The target is a response regulator from Hyphomicrobiales.

Target sequence: MSGDAIVIIEDNEDLRDEIVDYLRRRGRAAVGCRTLAEAQDVCRQQSPAVVVADIHLPDGDGVTFCRDMAERYPDIKWVLMSGNADLVRQGNQARTSAFAVIDKPIPLRTLDRFVADATVRRAR

Starting minibinder: SNISDYNMYTVFDPKKNIITIVIPKGDDLYAISFRKEKDGKYYPYKAERDGEEVPLEAVPELVEVAREKVDSILN

Predicted structure:
Amino acid sequence: MSGDAIVIIEDNEDLRDEIVDYLRRRGRAAVGCRTLAEAQDVCRQQSPAVVVADIHLPDGDGVTFCRDMAERYPDIKWVLMSGNADLVRQGNQARTSAFAVIDKPIPLRTLDRFVADATVRRAR
Amino acid sequence: SNISDYNMYTVFDPKKNIITIVIPKGDDLYAISFRKEKDGKYYPYKAERDGEEVPLEAVPELVEVAREKVDSILN
Repeated sequence: MSGDAIVIIEDNEDLRDEIVDYLRRRGRAAVGCRTLAEAQDVCRQQSPAVVVADIHLPDGDGVTFCRDMAERYPDIKWVLMSGNADLVRQGNQARTSAFAVIDKPIPLRTLDRFVADATVRRAR
Repeated sequence: SNISDYNMYTVFDPKKNIITIVIPKGDDLYAISFRKEKDGKYYPYKAERDGEEVPLEAVPELVEVAREKVDSILN
């Protein structure tokens, strides 16, 4: 139960709420975070299944966060959102840590399918 | 058609070196997946429509525009 949460780290309130609301309507336990620090607290307390993080956040770099946190939480599927042509380069910077890098924007139904697939593969 | 005629979205799996180009077309959601080969280049190996695999030969225009998008991403 507690291990099925989906964390969305996005500093834009409208986009964060849009994603979280969509995933909740799909029946997912989605939690929105504005900052990396908030997400770190959620990871510590809830052990989420998937974390979807924007790369550029007010308190740091999502690539670096993904690399650091994946060592501590190896069962979490880490997904990075990239807004440009640097997606492959940024994914390679997190090669051993990131489960995927996705385009920003991306269709919400694509994100939902991707999150669902990542959650199934985590199931043990 | 060319790259500007399609809304295309990219997903990258860095561990497997797979680039997937997601292409909404009407009510369908296509995905064209490219795998990095030993020569360092990406080649198409799978196409899906709404999560179900379809032959690459069934969607040649989408494979071509997706290839152009992958090339653009990689420079």

All structures and binding outcomes described here are computer predictions, not measurements.

The first variant combines F12R, K15L and I73W, and is a far poorer predicted binder. In the starting design, binder F12 pairs its backbone with target V101 and rests its ring among target L87, V88, G91 and N92. Binder K15 meets target T96, and binder I73 meets target V88. A charged arginine probably suits the largely nonpolar F12 site badly, but the variant has no reliable structure to show which replacement is responsible.

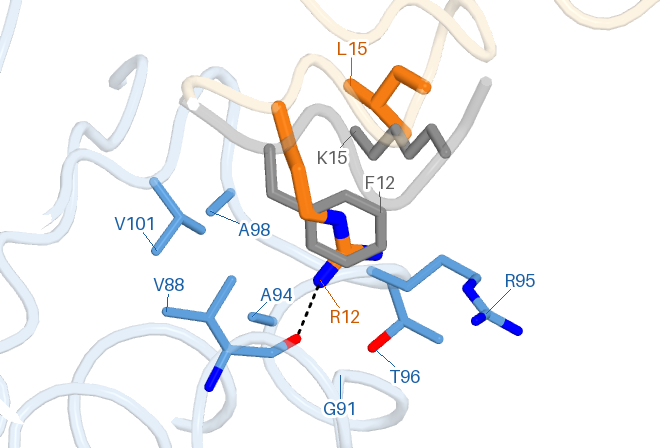
F12R and K15L near target V88, G91, T96 and V101, with old side chains in gray, new ones in orange and target residues in blue. These views use one predicted model apiece and draw its polar contacts as dashes; the discussion ignores those that don't recur across predictions.

The loop replacement K16I, made alone, is predicted to be severely damaging. It removes a positive charge near target R121, which might seem helpful, but isoleucine finds no lasting partner. Binder P14 also loses target A98 and its hydrogen bond to R95, while the F12 ring loses target V101. The replacement may therefore disturb the surrounding loop.

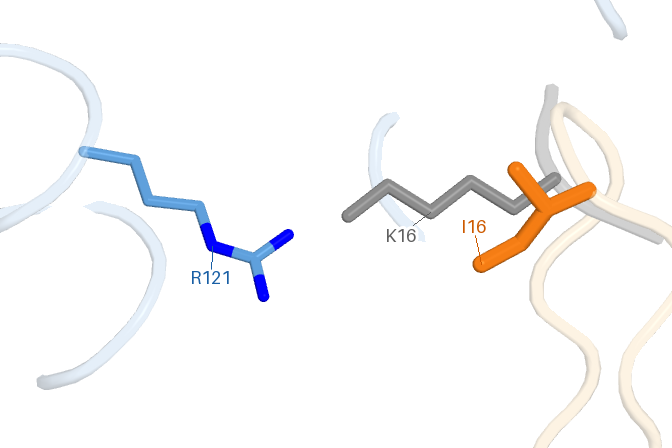
K16I beside target R121.

Together, K15R, D50N and L74I come out far behind in the prediction. Originally, binder K15 touches target T96, D50 grazes target R113, and the helix residue L74 leans on target V88. Each replacement looks conservative, and with no dependable model of the new complex, the cause remains unclear.

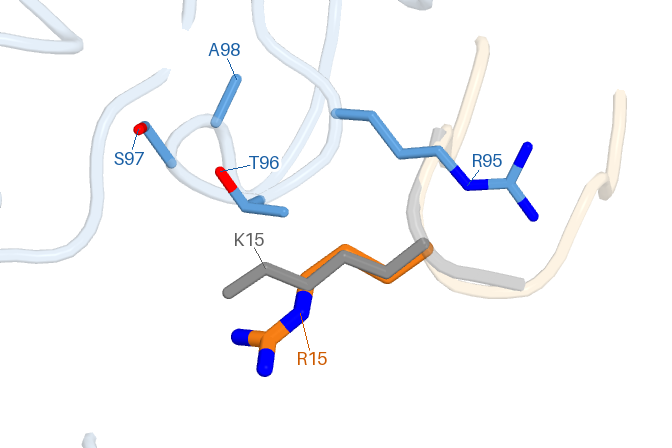
K15R beside the target loop from R95 to A98.

The combination D13Y, P14Y and D50E is predicted to destabilize the complex greatly, leaving its arrangement uncertain. Binder D13 and D50 make only glancing contacts beforehand, whereas P14 fits against target G91, R95 and A98. Exchanging this compact, rigid residue for a bulky one is a plausible cause.

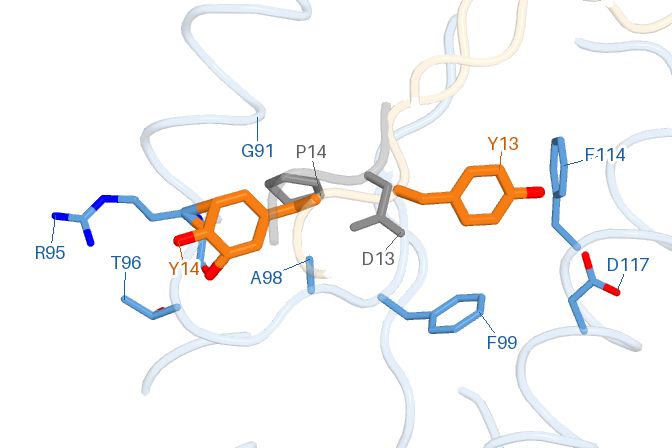
P14Y and D13Y near target G91, R95, F99 and F114.

A variant with K16T, N17G and E37D is also a much poorer predicted binder, and cannot be placed reliably. Binder E37 has no regular target partner, but glycine removes the N17 side chain that hydrogen-bonds to target R95. Changing two adjacent residues may also loosen the turn into the binder's second strand.

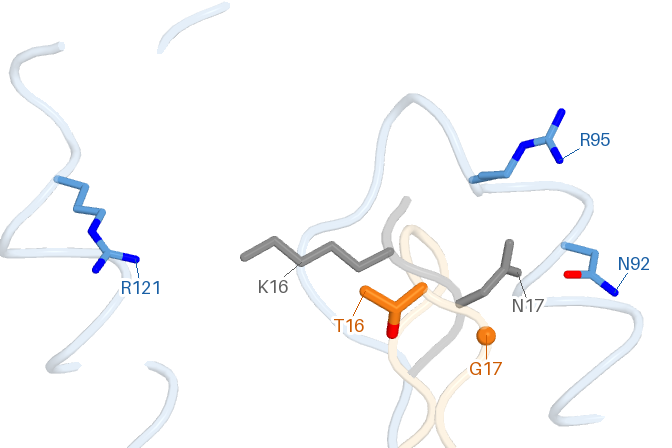
N17G and K16T near target N92, R95 and R121.

The single replacement E57D is predicted to be advantageous. It shortens an acidic loop side chain that has no persistent target contact before or after. Elsewhere, the binder's F12 ring loses target V101 and its I19 loses target V88, so the contacts do not explain the gain. This variant becomes the best design so far.

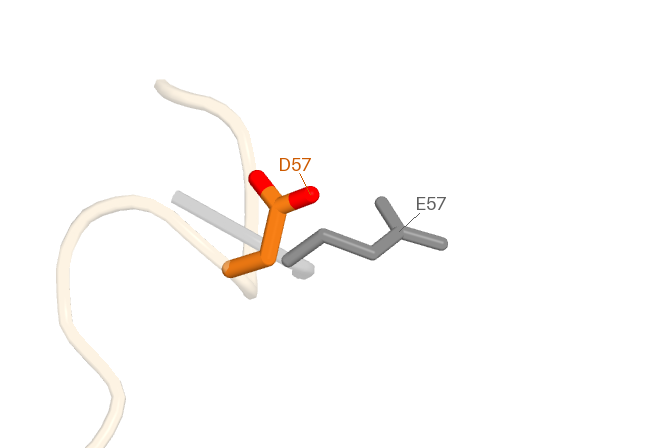
E57D in a binder loop, with no target residue close enough to draw.

Adding Y9P, D13N and N17G puts the design far behind in the prediction. Binder Y9, on the first strand, lies along target P105, I106 and P107; proline instead touches target P107 and T110. Binder N13 gains a hydrogen bond to the target F99 backbone, but binder positions 14 and 17 lose theirs to target R95, and the binder helix loses target V88. Proline lacks a backbone NH and may distort the strand, although its effect is not isolated.

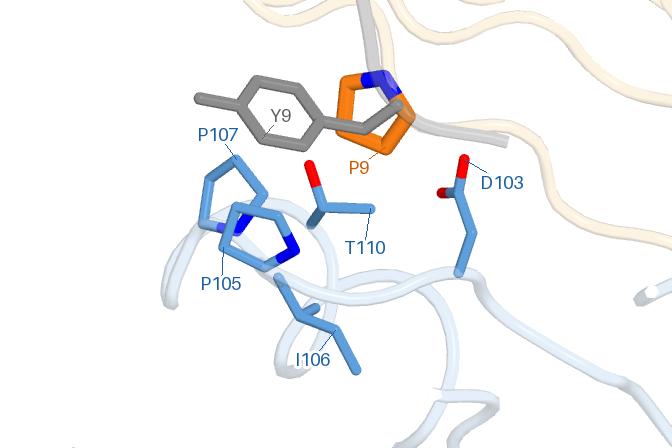
Y9P near target P105, I106, P107 and T110.

With Y9F, V22A and L29A, the design is a poorer predicted binder. Phenylalanine reaches target I102 and T110, and binder K69 gains a hydrogen bond to target N84. However, the alanines give up a light contact with target P107 and T110 at position 22 and a firmer one with target R109 at position 29. Binder I73 and L74 also leave target V88. These losses appear to outweigh the gains.

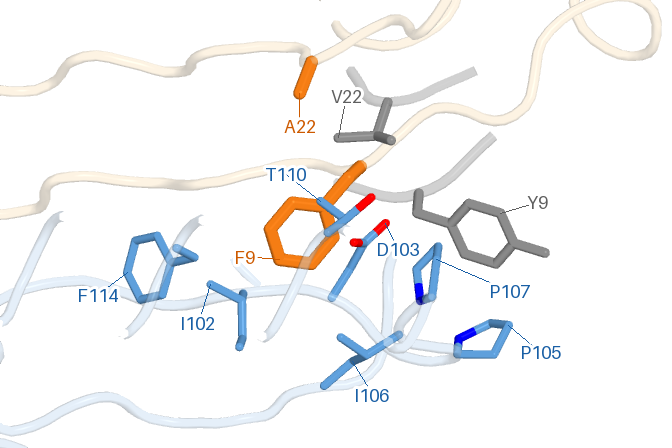
Y9F and V22A near target I102, I106, P107 and T110.

The replacements P14G, D27T and I73R are predicted to be highly damaging. No trustworthy bound structure emerges. Binder D27 only brushes target R109, so likelier causes are a flexible glycine where proline met target G91 and R95, or a new charge beside nonpolar target V88.

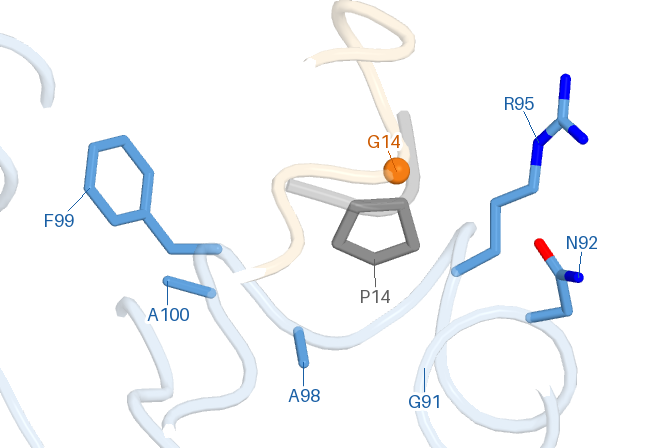
P14G near target G91, R95 and A98.

Combining P14E, N17H and G51F is predicted to destabilize the complex severely. The first two alter binder residues that hydrogen-bond to target R95, and the third puts a large ring in a loop skimming target R113. The new contacts are uncertain, but the result again fits a preference for proline at position 14.

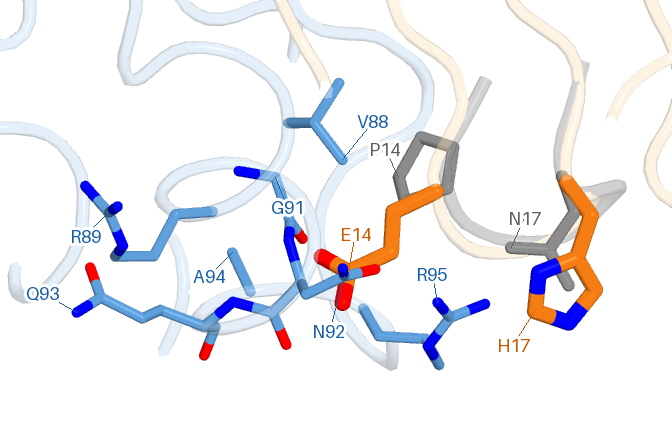
P14E and N17H near target G91, N92 and R95, with the variant laid onto the earlier design's pose.

On its own, Y9L comes out behind in the prediction. The binder shifts, and leucine meets target A100, I102, T110 and F114 in place of P105 to P107. The strand pairing slips by two residues: binder T10 bonds to target V101 instead of D103, and binder F12 bonds to target F99. Leucine finds nonpolar partners, but apparently at the cost of a more favorable strand alignment.

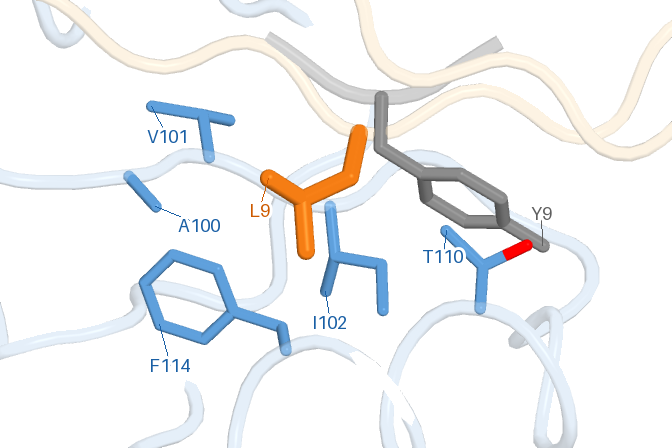
Y9L near target A100, I102, T110 and F114, with the old binder laid onto the new pose.

The variant carrying N7E, D13Y and I73S is a better predicted binder. Where binder D13 only grazes target F99, tyrosine lies against target F99, A100 and F114, a nonpolar patch better suited to a ring than a carboxylate. Binder E7 has no lasting contact, and S73 only brushes target A85 and V88. Tyrosine is thus the likeliest contributor, which suggests that the earlier D13Y variant suffered from its other replacements. All three are carried forward.

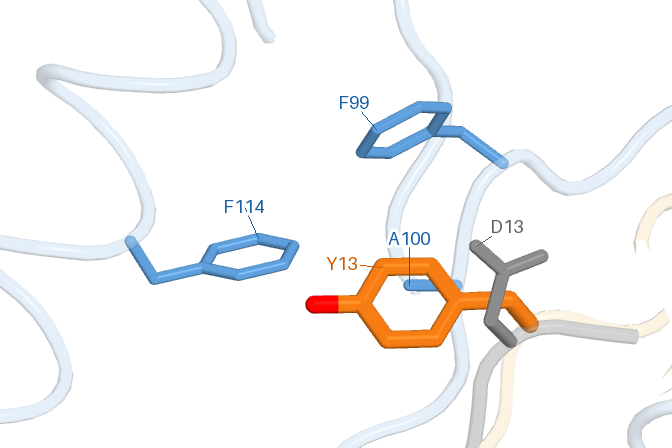
D13Y beside target F99, A100 and F114.

On this background, Y9L, K15R and L29F come out ahead in the prediction. Binder L9 now contacts target I102, P107, T110 and F114 without the strand slipping, perhaps because Y13 occupies the site by target A100. Binder R15 keeps target T96, and F29 lies against target R109 and R113, whose flat, charged groups can suit an aromatic ring. Binder V11 gains target F114, and E7 gains a backbone hydrogen bond to target T110. Some hydrogen bonds disappear, including that from binder N17 to target R95, which seems dispensable here. No replacement can take sole credit, and all three enter the best design so far.

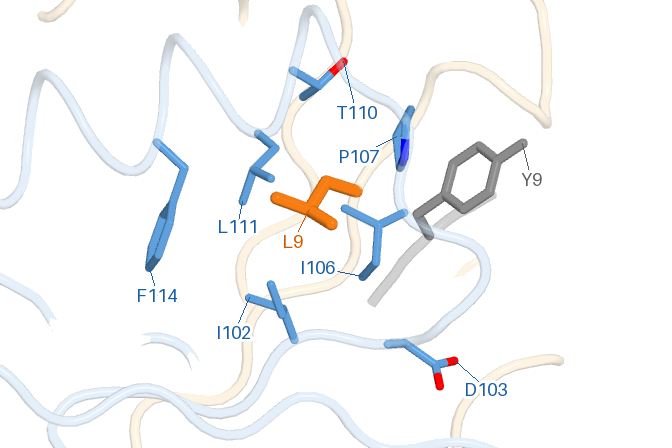
Y9L near target I102, P107, T110 and F114.

The set R15N, D27E and Y42W is predicted to be tolerated, with essentially no change. Binder N15 hydrogen-bonds to the target T96 backbone, replacing arginine's contact there, and W42 turns a slight touch on target V88 into a fuller one. Binder position 27 remains without a partner. These exchanges bring no net gain and are not kept.

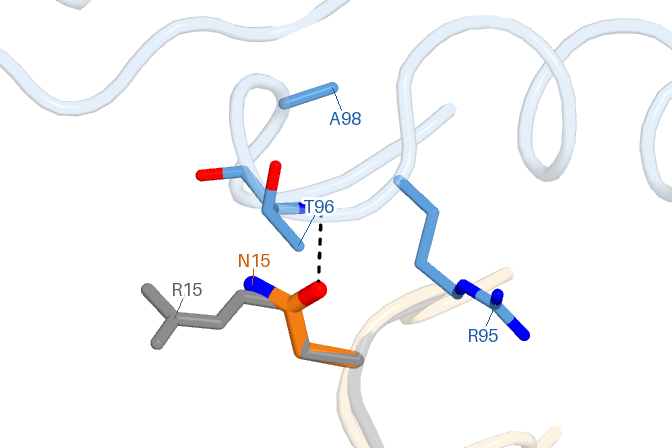
R15N near target R95, T96 and A98.

Introducing V11N, F12I and P14T gives a far poorer predicted binder, with no well-defined complex. Asparagine puts a polar group where binder V11 meets target I102 and F114, isoleucine removes the ring beside target L87 and V88, and threonine relaxes the loop at target R95. Any of these could undermine the central strand.

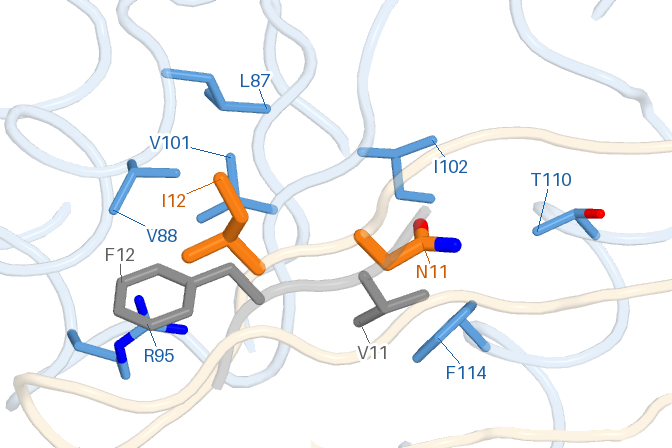
F12I and V11N near target L87, V88, I102 and F114.

The replacements R15K, F29L and L74R are predicted to be damaging. Lysine still meets target T96, and binder P14 regains target A98. However, leucine keeps only target R113 of the two arginines that F29 touches, and binder R74 loses target V88. Reduced contact at these two flanks is the probable cause.

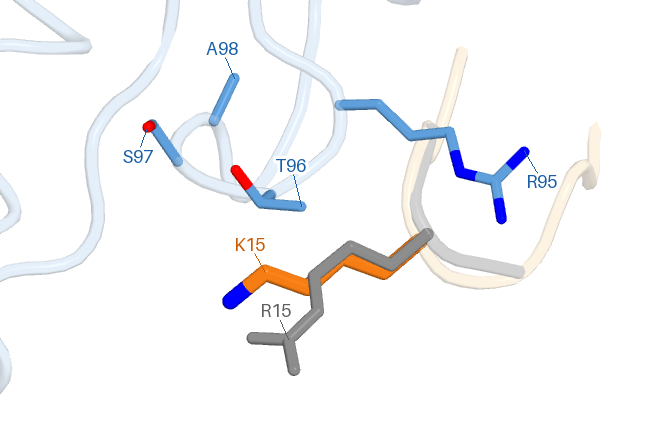
R15K beside target R95, T96, S97 and A98.

The best design overall carries N7E, Y9L, D13Y, K15R, L29F, E57D and I73S. It is a far better predicted binder than the start, and its interface is modelled with confidence.

Final sequence: SNISDYEMLTVFYPRKNIITIVIPKGDDFYAISFRKEKDGKYYPYKAERDGEEVPLDAVPELVEVAREKVDSSLN

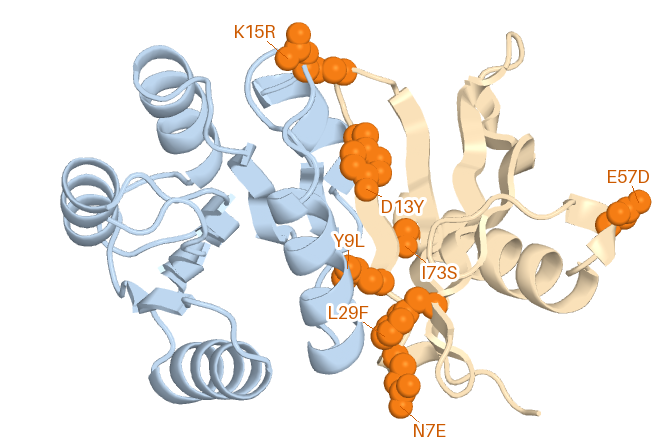
The final complex, with the target in pale blue, the binder in pale orange and side chains that differ from the start as orange spheres.

The predictions favor a binder whose first strand pairs with the target's, binder T10 to target D103 and binder F12 to target V101. Along it, they favor nonpolar side chains at positions 9 and 11 for target I102 and F114, an aromatic ring at 12 for the target helix around L87 and V88, and tyrosine at 13 for target F99, A100 and F114. Proline follows at 14. Leucine at 9 depends on context, appearing in an improved design only where the strand alignment holds.

On the flanks, the favored design keeps a nonpolar L74 against target V88 and sets an aromatic F29 against target R109 and R113, which form salt bridges with binder E7 and D50, respectively. The predictions disfavor isoleucine at binder position 16. With less certainty, because the replacements come in groups, they also argue against proline at 9, polar or charged residues at 11, 12 and 74, any loss of P14, and smaller side chains at 22 and 29.